# Molecular recognition of a cyclic nucleotide-binding domain-containing protein by a minibinder

The target is a cyclic nucleotide-binding domain-containing protein from Capnocytophaga canimorsus, and the sequence used here may be one domain of it.

Target sequence: MKASEFLKENGFSQDTIEKILQCGKVILLKKGEFFLRENQVSHNIGFVLNGLLYSYYTDREAVKRIYRFYYQPRYHLMLDYESFLENTPSSLNIEVLEDAEVFLLERAVFDEIYLEVPEFARLYQQEISQMLVRTLRIIRVFQSGSTHERLRLLKQTCPELFLKVPYSYLASYLGIHRNTFTELLKKV

The binder is a miniprotein of 66 residues.

Starting sequence: MPDHVKSVVLDFGSGRIEVVLIYRGREYIFDFKEKYLDEVKELVKEYGDDAAELKRQLEALERRQQ

This is the structural model for those sequences.
Amino acid sequence: MKASEFLKENGFSQDTIEKILQCGKVILLKKGEFFLRENQVSHNIGFVLNGLLYSYYTDREAVKRIYRFYYQPRYHLMLDYESFLENTPSSLNIEVLEDAEVFLLERAVFDEIYLEVPEFARLYQQEISQMLVRTLRIIRVFQSGSTHERLRLLKQTCPELFLKVPYSYLASYLGIHRNTFTELLKKV
Amino acid sequence: MPDHVKSVVLDFGSGRIEVVLIYRGREYIFDFKEKYLDEVKELVKEYGDDAAELKRQLEALERRQQ
């Protein structure tokens, strides 16, 4: 979707849409490119317009630990919250998994618009709230003792991930071998 | 570093699109009016694996907007 259509669907007036667009940018990112890299201070907040991105950190054993997936129509808000709030280097990478278009706002622009534009504050708060709910569901998934229960619970509570995300990435996310994932998925 | 499209950015404040292409180890920068966004996207999609041809196509589009 275009950036203007995204804002219109989120209840922005045309006058407000024009103002916000003039402060922002759309970037086109190819698979394997980064919206955010570890150890960089985040200067931007992003909204996925189309495509698929994911965040991860690299653990002490050099293993990627997948943190979140970002796509439309929900869960499209991209930032490292800790880095953003504390103005510290990011602990996360946000990498493109499927070619994407992203609407960007610089941090200073975000701060002004958040204070001055009620529709934007509402959009941001709605996305934060939805991210919190997803995080709480994911915590329950990872508290499950068996890989079978983790897969079953993830499919039950976050079914859209199975429509949006390649199975190899979901298997990695859950800590399940690819072959086992496929067999378990048939039973749920 | 292999040839690739480094970035495609639409800046709404300026009304301009910037395309940065890495070709044979050098950066080539192209600038278009916003109204050409769909054409730029099509060229990058069609010729993204052929940087020499993409460069020619972007140059042609840039001349056309003159």
């Amino acid at each position: 979707m275009k950036a203007s259509e995204f804002l219109k669907e989120n209840g922005f007036s045309q006058d407000t849409i024009e103002k916000i667009l003039q402060c922002g940018k759309v970037i086109l990112l190819k698979k394997g490119e980064f919206f955010l890299r570890e150890n960089q201070v985040s200067h931007n907040i992003g909204f996925v317009l189309n495509g698929l991105l994911y965040s991860y950190y690299t653990d002490r054993e050099a293993v990627k630990r997948i943190y979140r997936f970002y796509y439309q129509p929900r869960y499209h808000l991209m930032l490292d919250y800790e880095s953003f709030l504390e103005n510290t280097p990011s602990s996360l990478n946000i990498e493109v998994l499927e070619d994407a278009e992203v609407f960007l706002l610089e941090r200073a622009v975000f701060d002004e618009i958040y204070l001055e534009v009620p529709e934007f504050a509402r959009l941001y708060q709605q996305e934060i709230s939805q991210m919190l709910v997803r995080t709480l569901r994911i915590i329950r998934v990872f508290q499950s003792g068996s890989t079978h229960e983790r897969l079953r619970l993830l499919k039950q509570t976050c079914p859209e991930l199975f429509l949006k995300v390649p199975y190899s990435y979901l298997a990695s996310y859950l800590g399940i071998h690819r072959n086992t994932f496929t067999e378990l998925l048939k039973k749920v | 570093m292999p040839d690739h499209v480094k970035s495609v950015v639409l800046d709404f404040g300026s009304g301009r699109i910037e395309v940065v292409l890495i070709y044979r180890g050098r950066e080539y920068i192209f600038d278009f009016k916003e109204k050409y966004l769909d054409e730029v996207k099509e060229l990058v999609k069609e010729y993204g694996d052929d940087a020499a041809e993409l460069k020619r196509q972007l140059e042609a589009l840039e001349r056309r907007q003159q």

The target's site centers on a strand running through Lys25, Val26, Ile27 and Leu28, together with the strand residues Glu101 and Phe103. Helices contribute Ala3, Leu21 and Gln22, and loops contribute Lys2, Gly24, Lys30 and Glu33.

All structures and binding changes described here are computed rather than measured. Each design is made from, and compared with, the best one so far, called the parent.

## Histidine 4 to arginine, arginine 56 to lysine

Changing the binder's histidine 4 to arginine and arginine 56 to lysine gives a predicted loss. The positions lie in the first strand and second helix, respectively. Neither parent nor variant can be placed reliably on the target, so no contact explains the result.

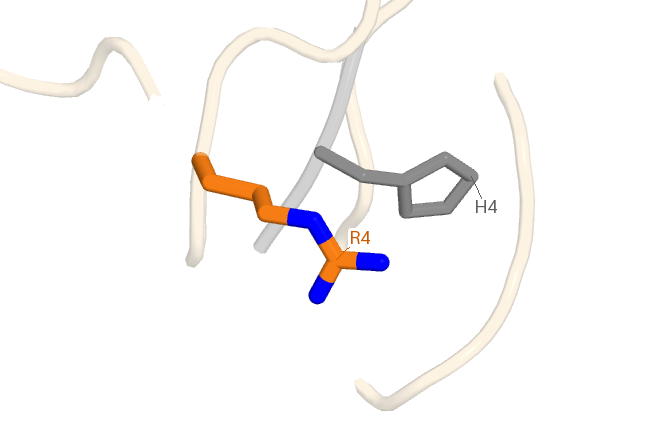
Histidine 4 to arginine, with the old binder laid onto the new pose, the old side chain gray and the new one orange; target residues, otherwise blue, are too distant to be drawn. These views use one predicted model apiece and draw its polar contacts as dashes; the text counts only contacts that most of the models share.

## Valine 9 to isoleucine, tyrosine 47 to tryptophan

Substituting valine 9 to isoleucine and tyrosine 47 to tryptophan leaves computed binding about the same. Both side chains grow, one in the first strand and the other in the first helix, but the binder still has no dependable position on the target. The starting design remains the parent.

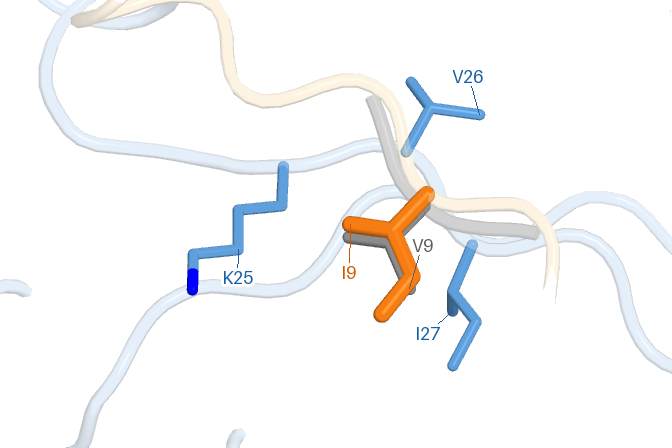
Valine 9 to isoleucine, with target residues Lys25, Val26 and Ile27.

## Valine 5 to tyrosine, valine 8 to isoleucine

The design carrying valine 5 to tyrosine and valine 8 to isoleucine is a poorer predicted binder. Both substitutions add bulk to the first strand. Docking is uncertain before and after, and the loss cannot be assigned to either one.

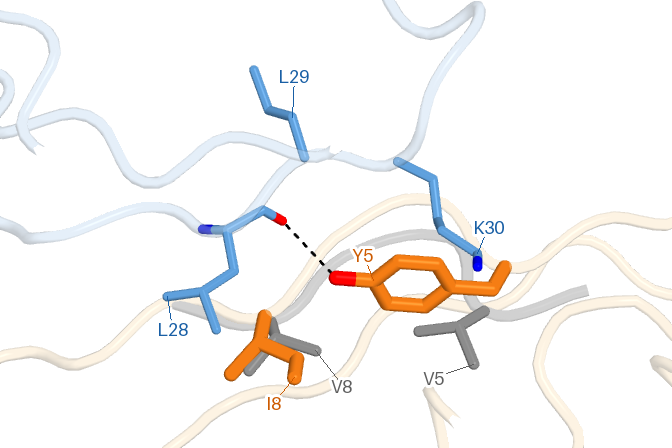
Valine 5 to tyrosine and valine 8 to isoleucine, with target residues Leu28, Leu29 and Lys30.

## Leucine 10 to aspartate, phenylalanine 12 to asparagine

With leucine 10 to aspartate and phenylalanine 12 to asparagine, computed binding goes down. Hydrophobic side chains in the first strand and the following loop become small and polar. Losing nonpolar surface may be the cause, though there is no trustworthy complex in which to check this.

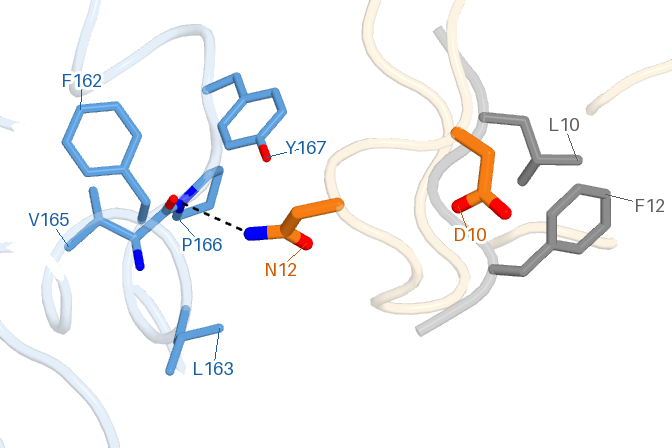
Leucine 10 to aspartate and phenylalanine 12 to asparagine, with the old binder laid onto the new pose and target residues including Phe162, Leu163 and Tyr167.

## Valine 9 to phenylalanine, glycine 13 to asparagine

Pairing valine 9 to phenylalanine with glycine 13 to asparagine is computed to be unfavorable. The strand acquires an aromatic ring and the loop a polar amide. The binding geometry stays unresolved, leaving the cause open.

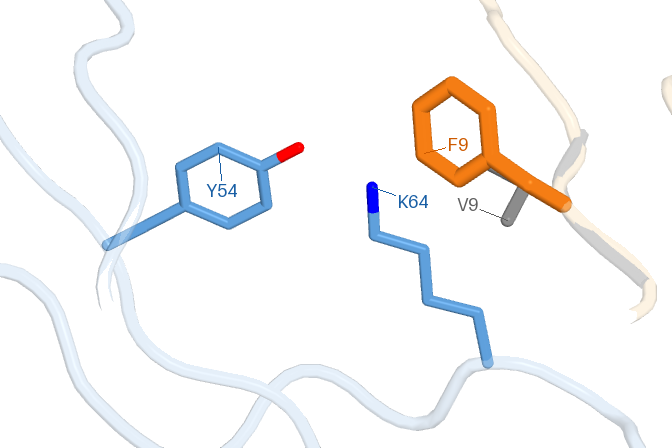
Valine 9 to phenylalanine, with the old binder laid onto the new pose and target residues Tyr54 and Lys64.

## Phenylalanine 12 to valine, lysine 41 to tyrosine

Changing phenylalanine 12 to valine and lysine 41 to tyrosine brings a predicted loss. The loop gives up an aromatic ring and the first helix a positive charge. Either could matter, but neither design docks convincingly, and the starting sequence continues as the parent.

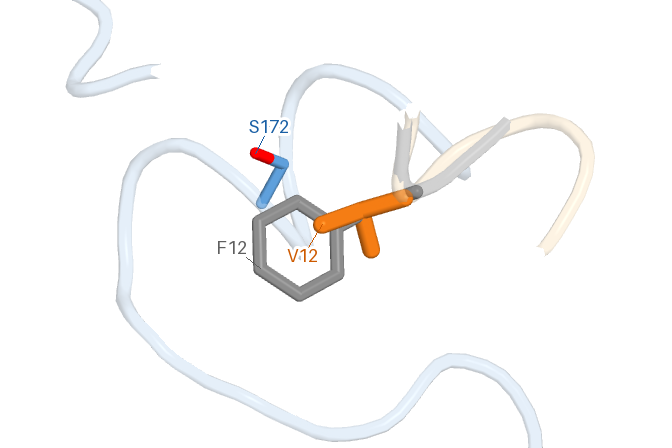
Phenylalanine 12 to valine, with the old binder laid onto the new pose and target residue Ser172.

## Glycine 13 to alanine

The single substitution of glycine 13 to alanine produces a large predicted gain. The binder, previously without a reliable placement, now takes up a defined position in which Ala13, in the loop after the first strand, just grazes the target's Gln22.

So light a contact is unlikely to explain so large a change. Glycine allows a wide range of backbone conformations, and alanine's methyl group narrows that range, so a plausible inference is that the loop now favors a shape suited to the site. This design becomes the parent.

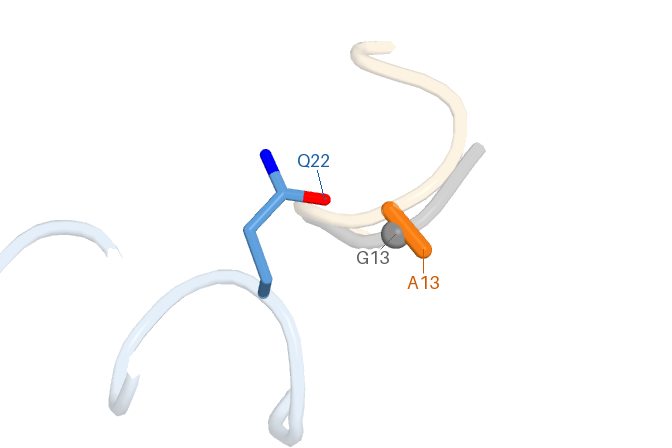
Glycine 13 to alanine, with target residue Gln22.

## Methionine 1 to proline, leucine 37 to phenylalanine

With methionine 1 to proline and leucine 37 to phenylalanine, computed binding goes up. Position 1, at the start of the chain, makes no lasting contact in either form. Leu37 in the first helix also makes none, but Phe37 rests against the target's Val26 and Leu28. Next to it, the binder's Asp38 gains a salt bridge to the target's Lys2.

The larger ring appears to reach a nonpolar patch that leucine does not. That makes Phe37 the likelier contributor, although the substitutions are not tested separately. Both are carried forward.

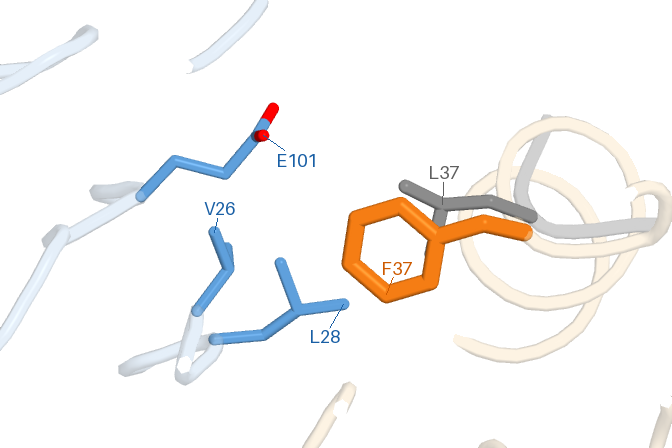
Leucine 37 to phenylalanine, with target residues Val26, Leu28 and Glu101.

## Leucine 10 to glutamate

Changing leucine 10 to glutamate makes a far poorer predicted binder. This strand position forms a main-chain hydrogen bond with the backbone of the target's Val26 both before and after, so that contact does not explain the loss.

Strand pairing can shelter side chains from water, which suits leucine but is costly for a carboxylate. Leucine may also support the binder's own fold. Either reading fits the earlier loss in the design containing Asp10. The parent keeps Leu10.

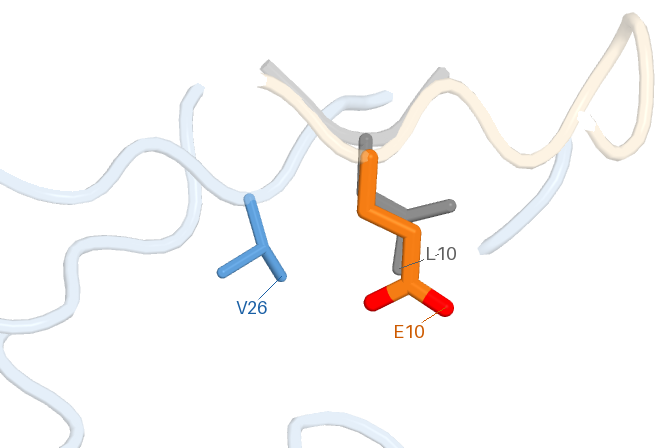
Leucine 10 to glutamate, with target residue Val26.

## Glutamate 46 to arginine, glutamine 66 to asparagine

Together, glutamate 46 to arginine and glutamine 66 to asparagine are computed to be favorable. Neither position, in the first helix or at the chain's end, holds a contact with the target before or after. Elsewhere, however, the binder's loop residue Asp49 gains a salt bridge to the target's Lys30.

Reversing the charge at position 46 might help orient the nearby aspartate, but such an effect is indirect and neither substitution is isolated. Both pass into the new parent.

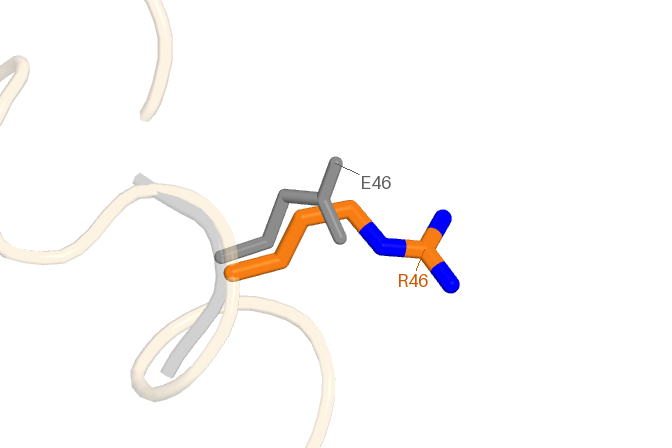
Glutamate 46 to arginine, with no target residue near enough to be drawn.

## Leucine 54 to methionine, arginine 56 to lysine

Substituting leucine 54 to methionine and arginine 56 to lysine is computed to be roughly neutral. Both are conservative changes in the second helix, at positions that do not engage the target. The binder's Lys41 stops packing against the target's Glu101, with little apparent cost. The parent is retained.

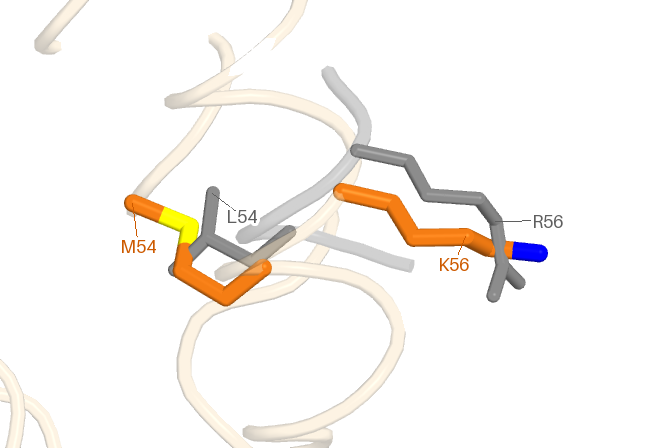
Leucine 54 to methionine and arginine 56 to lysine, with no target residue close enough to show.

## Valine 9 to isoleucine

On its own, valine 9 to isoleucine gives no clear predicted gain or loss. Either side chain lies against the target's Lys25 and Ile27. Both are nonpolar and beta-branched, which suits a strand, and the extra carbon finds no new partner. Val9 stays.

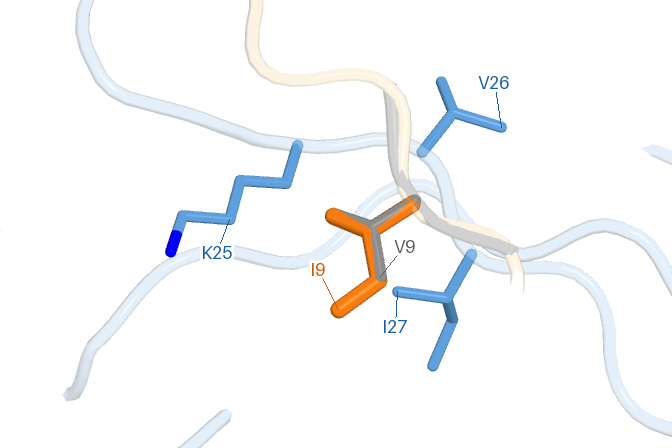
Valine 9 to isoleucine, beside the target's Lys25, Val26 and Ile27.

## Valine 9 to tyrosine, leucine 10 to alanine

Combining valine 9 to tyrosine with leucine 10 to alanine causes a large predicted loss. In the parent, Val9 sits against the target's Lys25 and Ile27, while Leu10 pairs its backbone with the target's Val26. The variant can no longer be placed with confidence and is set aside.

Tyrosine may be too bulky here, and alanine offers less nonpolar surface and less support for a strand than leucine. Earlier losses in designs with Phe9 or without Leu10 are compatible with both ideas, so the blame cannot be divided.

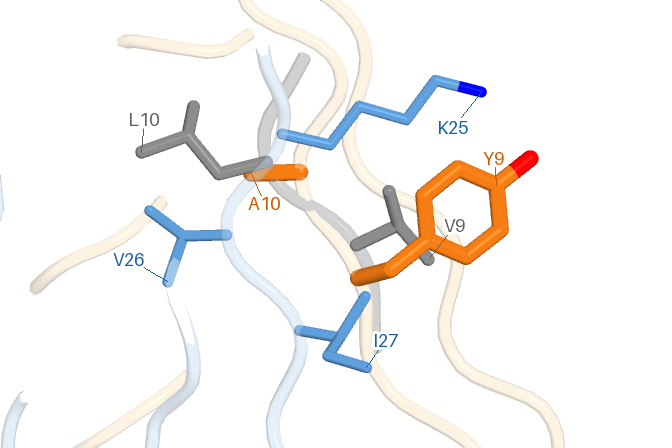
Valine 9 to tyrosine and leucine 10 to alanine, with target residues Lys25, Val26 and Ile27.

## Valine 5 to leucine

After valine 5 to leucine, computed binding is essentially unchanged. Both residues, early in the first strand, only brush the target's Glu33. A longer hydrocarbon presumably has little to offer a charged neighbor at the rim of the site, and the substitution is not kept.

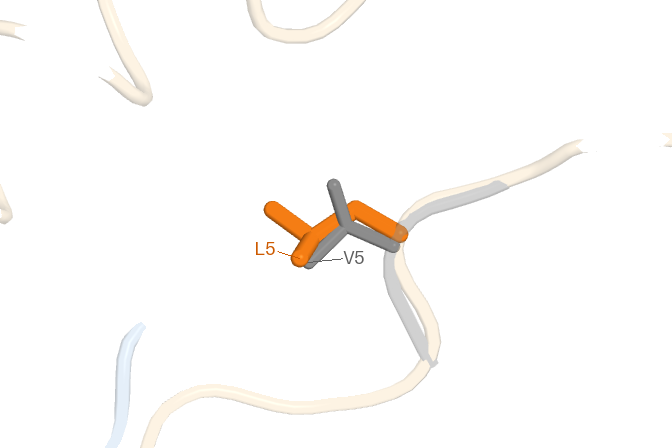
Valine 5 to leucine, with no target residue within drawing range.

## Histidine 4 to arginine

Changing histidine 4 to arginine yields about as good a predicted binder as the parent. Neither side chain at this strand position maintains contact with the target. A backbone hydrogen bond appears between the binder's Phe12 and the target's Gly24, showing that an added contact need not improve the prediction. His4 is retained.

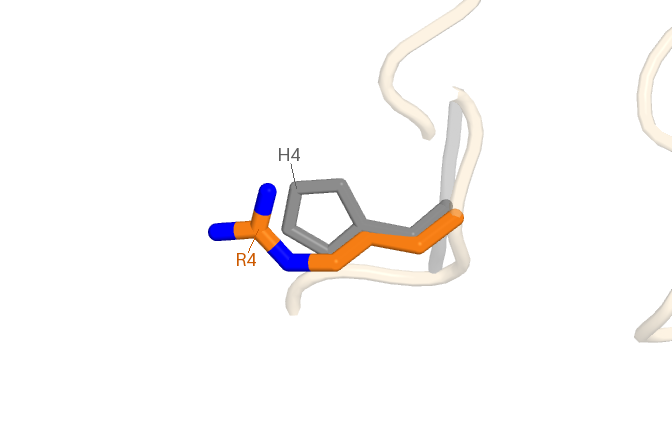
Histidine 4 to arginine, with no target residue near enough to appear.

## Valine 9 to isoleucine, glutamate 53 to alanine

With valine 9 to isoleucine and glutamate 53 to alanine, computed binding holds about level. Ile9 preserves valine's contacts with the target's Lys25 and Ile27. Position 53, in the second helix, has no persistent target partner in either form, and its charge seems dispensable. Neither substitution is adopted.

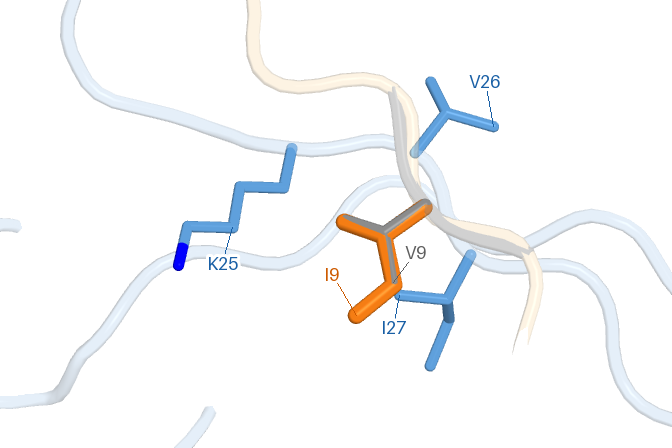
Valine 9 to isoleucine, shown with Lys25, Val26 and Ile27 of the target.

## Arginine 56 to alanine, glutamate 59 to aspartate

The combination of arginine 56 to alanine and glutamate 59 to aspartate is computed to be strongly unfavorable. Neither second-helix residue engages the target in the parent, yet the variant loses its defined placement, so direct contacts offer no explanation.

The cause may lie within the binder. Aspartate favors helices less than glutamate does, and removing arginine could disturb internal charge pairing that lysine would preserve. The parent stands.

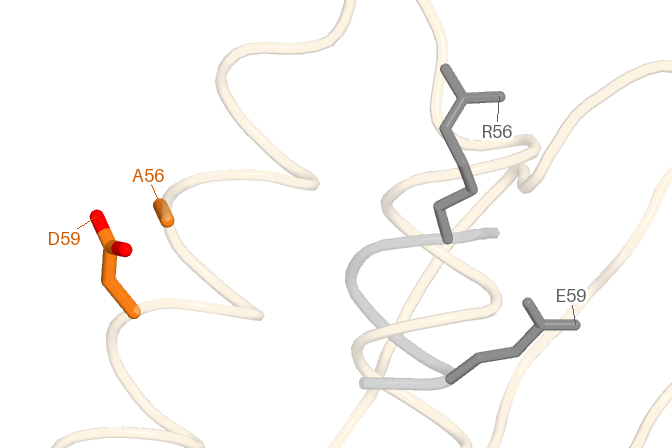
Arginine 56 to alanine and glutamate 59 to aspartate, with the variant laid onto the parent's pose and no target residue close enough to be drawn.

## Valine 5 to leucine, valine 9 to isoleucine

Joining valine 5 to leucine with valine 9 to isoleucine makes little difference to predicted binding. Leu5 skims the target's Lys30 as well as Glu33, while Ile9 meets the target's Lys25 and Ile27 as valine does. These substitutions are about as neutral together as apart, and neither is carried forward.

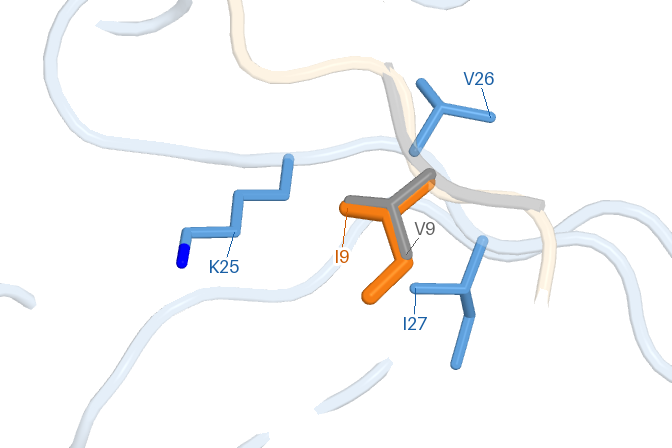
Valine 9 to isoleucine, alongside target residues Lys25, Val26 and Ile27.

## The final design and what the target wants

The best design overall carries methionine 1 to proline, glycine 13 to alanine, leucine 37 to phenylalanine, glutamate 46 to arginine and glutamine 66 to asparagine. It is a far better predicted binder than the start, and its interface is modelled with confidence.

Final sequence: PPDHVKSVVLDFASGRIEVVLIYRGREYIFDFKEKYFDEVKELVKRYGDDAAELKRQLEALERRQN

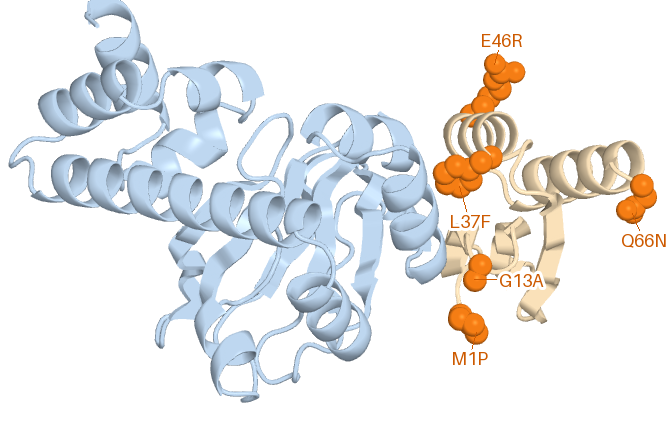
The whole final complex, with the target pale blue, the binder pale orange and the side chains that differ from the start as orange spheres.

The predictions favor a binder that pairs a strand with the target's own, the backbones of binder Val8 and Leu10 bonding to target Leu28 and Val26, respectively. Along this pairing, binder Val8 also leans on target Leu28, and binder Asp11 on target Lys25. Position 9 suits valine or isoleucine, lying against the target's Lys25 and Ile27, and position 10 does best with leucine among the residues tried.

Aromatic rings cover the neighboring nonpolar surface. The binder's Phe12 nestles among the target's Ala3, Leu21, Lys25, Val26 and Phe103 and makes a backbone hydrogen bond to Gln22, while the binder's Phe37 covers the target's Val26 and Leu28. Alanine in place of glycine at binder position 13 is the clearest single predicted gain, probably through loop shape. Complementary charges complete the interface, with salt bridges from binder Asp38, Lys41 and Asp49 to target Lys2, Glu101 and Lys30, respectively.

The predictions argue most directly against a negative charge at binder position 10. Paired substitutions also suggest avoiding aromatic residues at position 9, smaller replacements for Leu10 or Phe12, and alanine at 56 together with aspartate at 59. Modest aliphatic enlargement at positions 5 and 9 brings no computed benefit.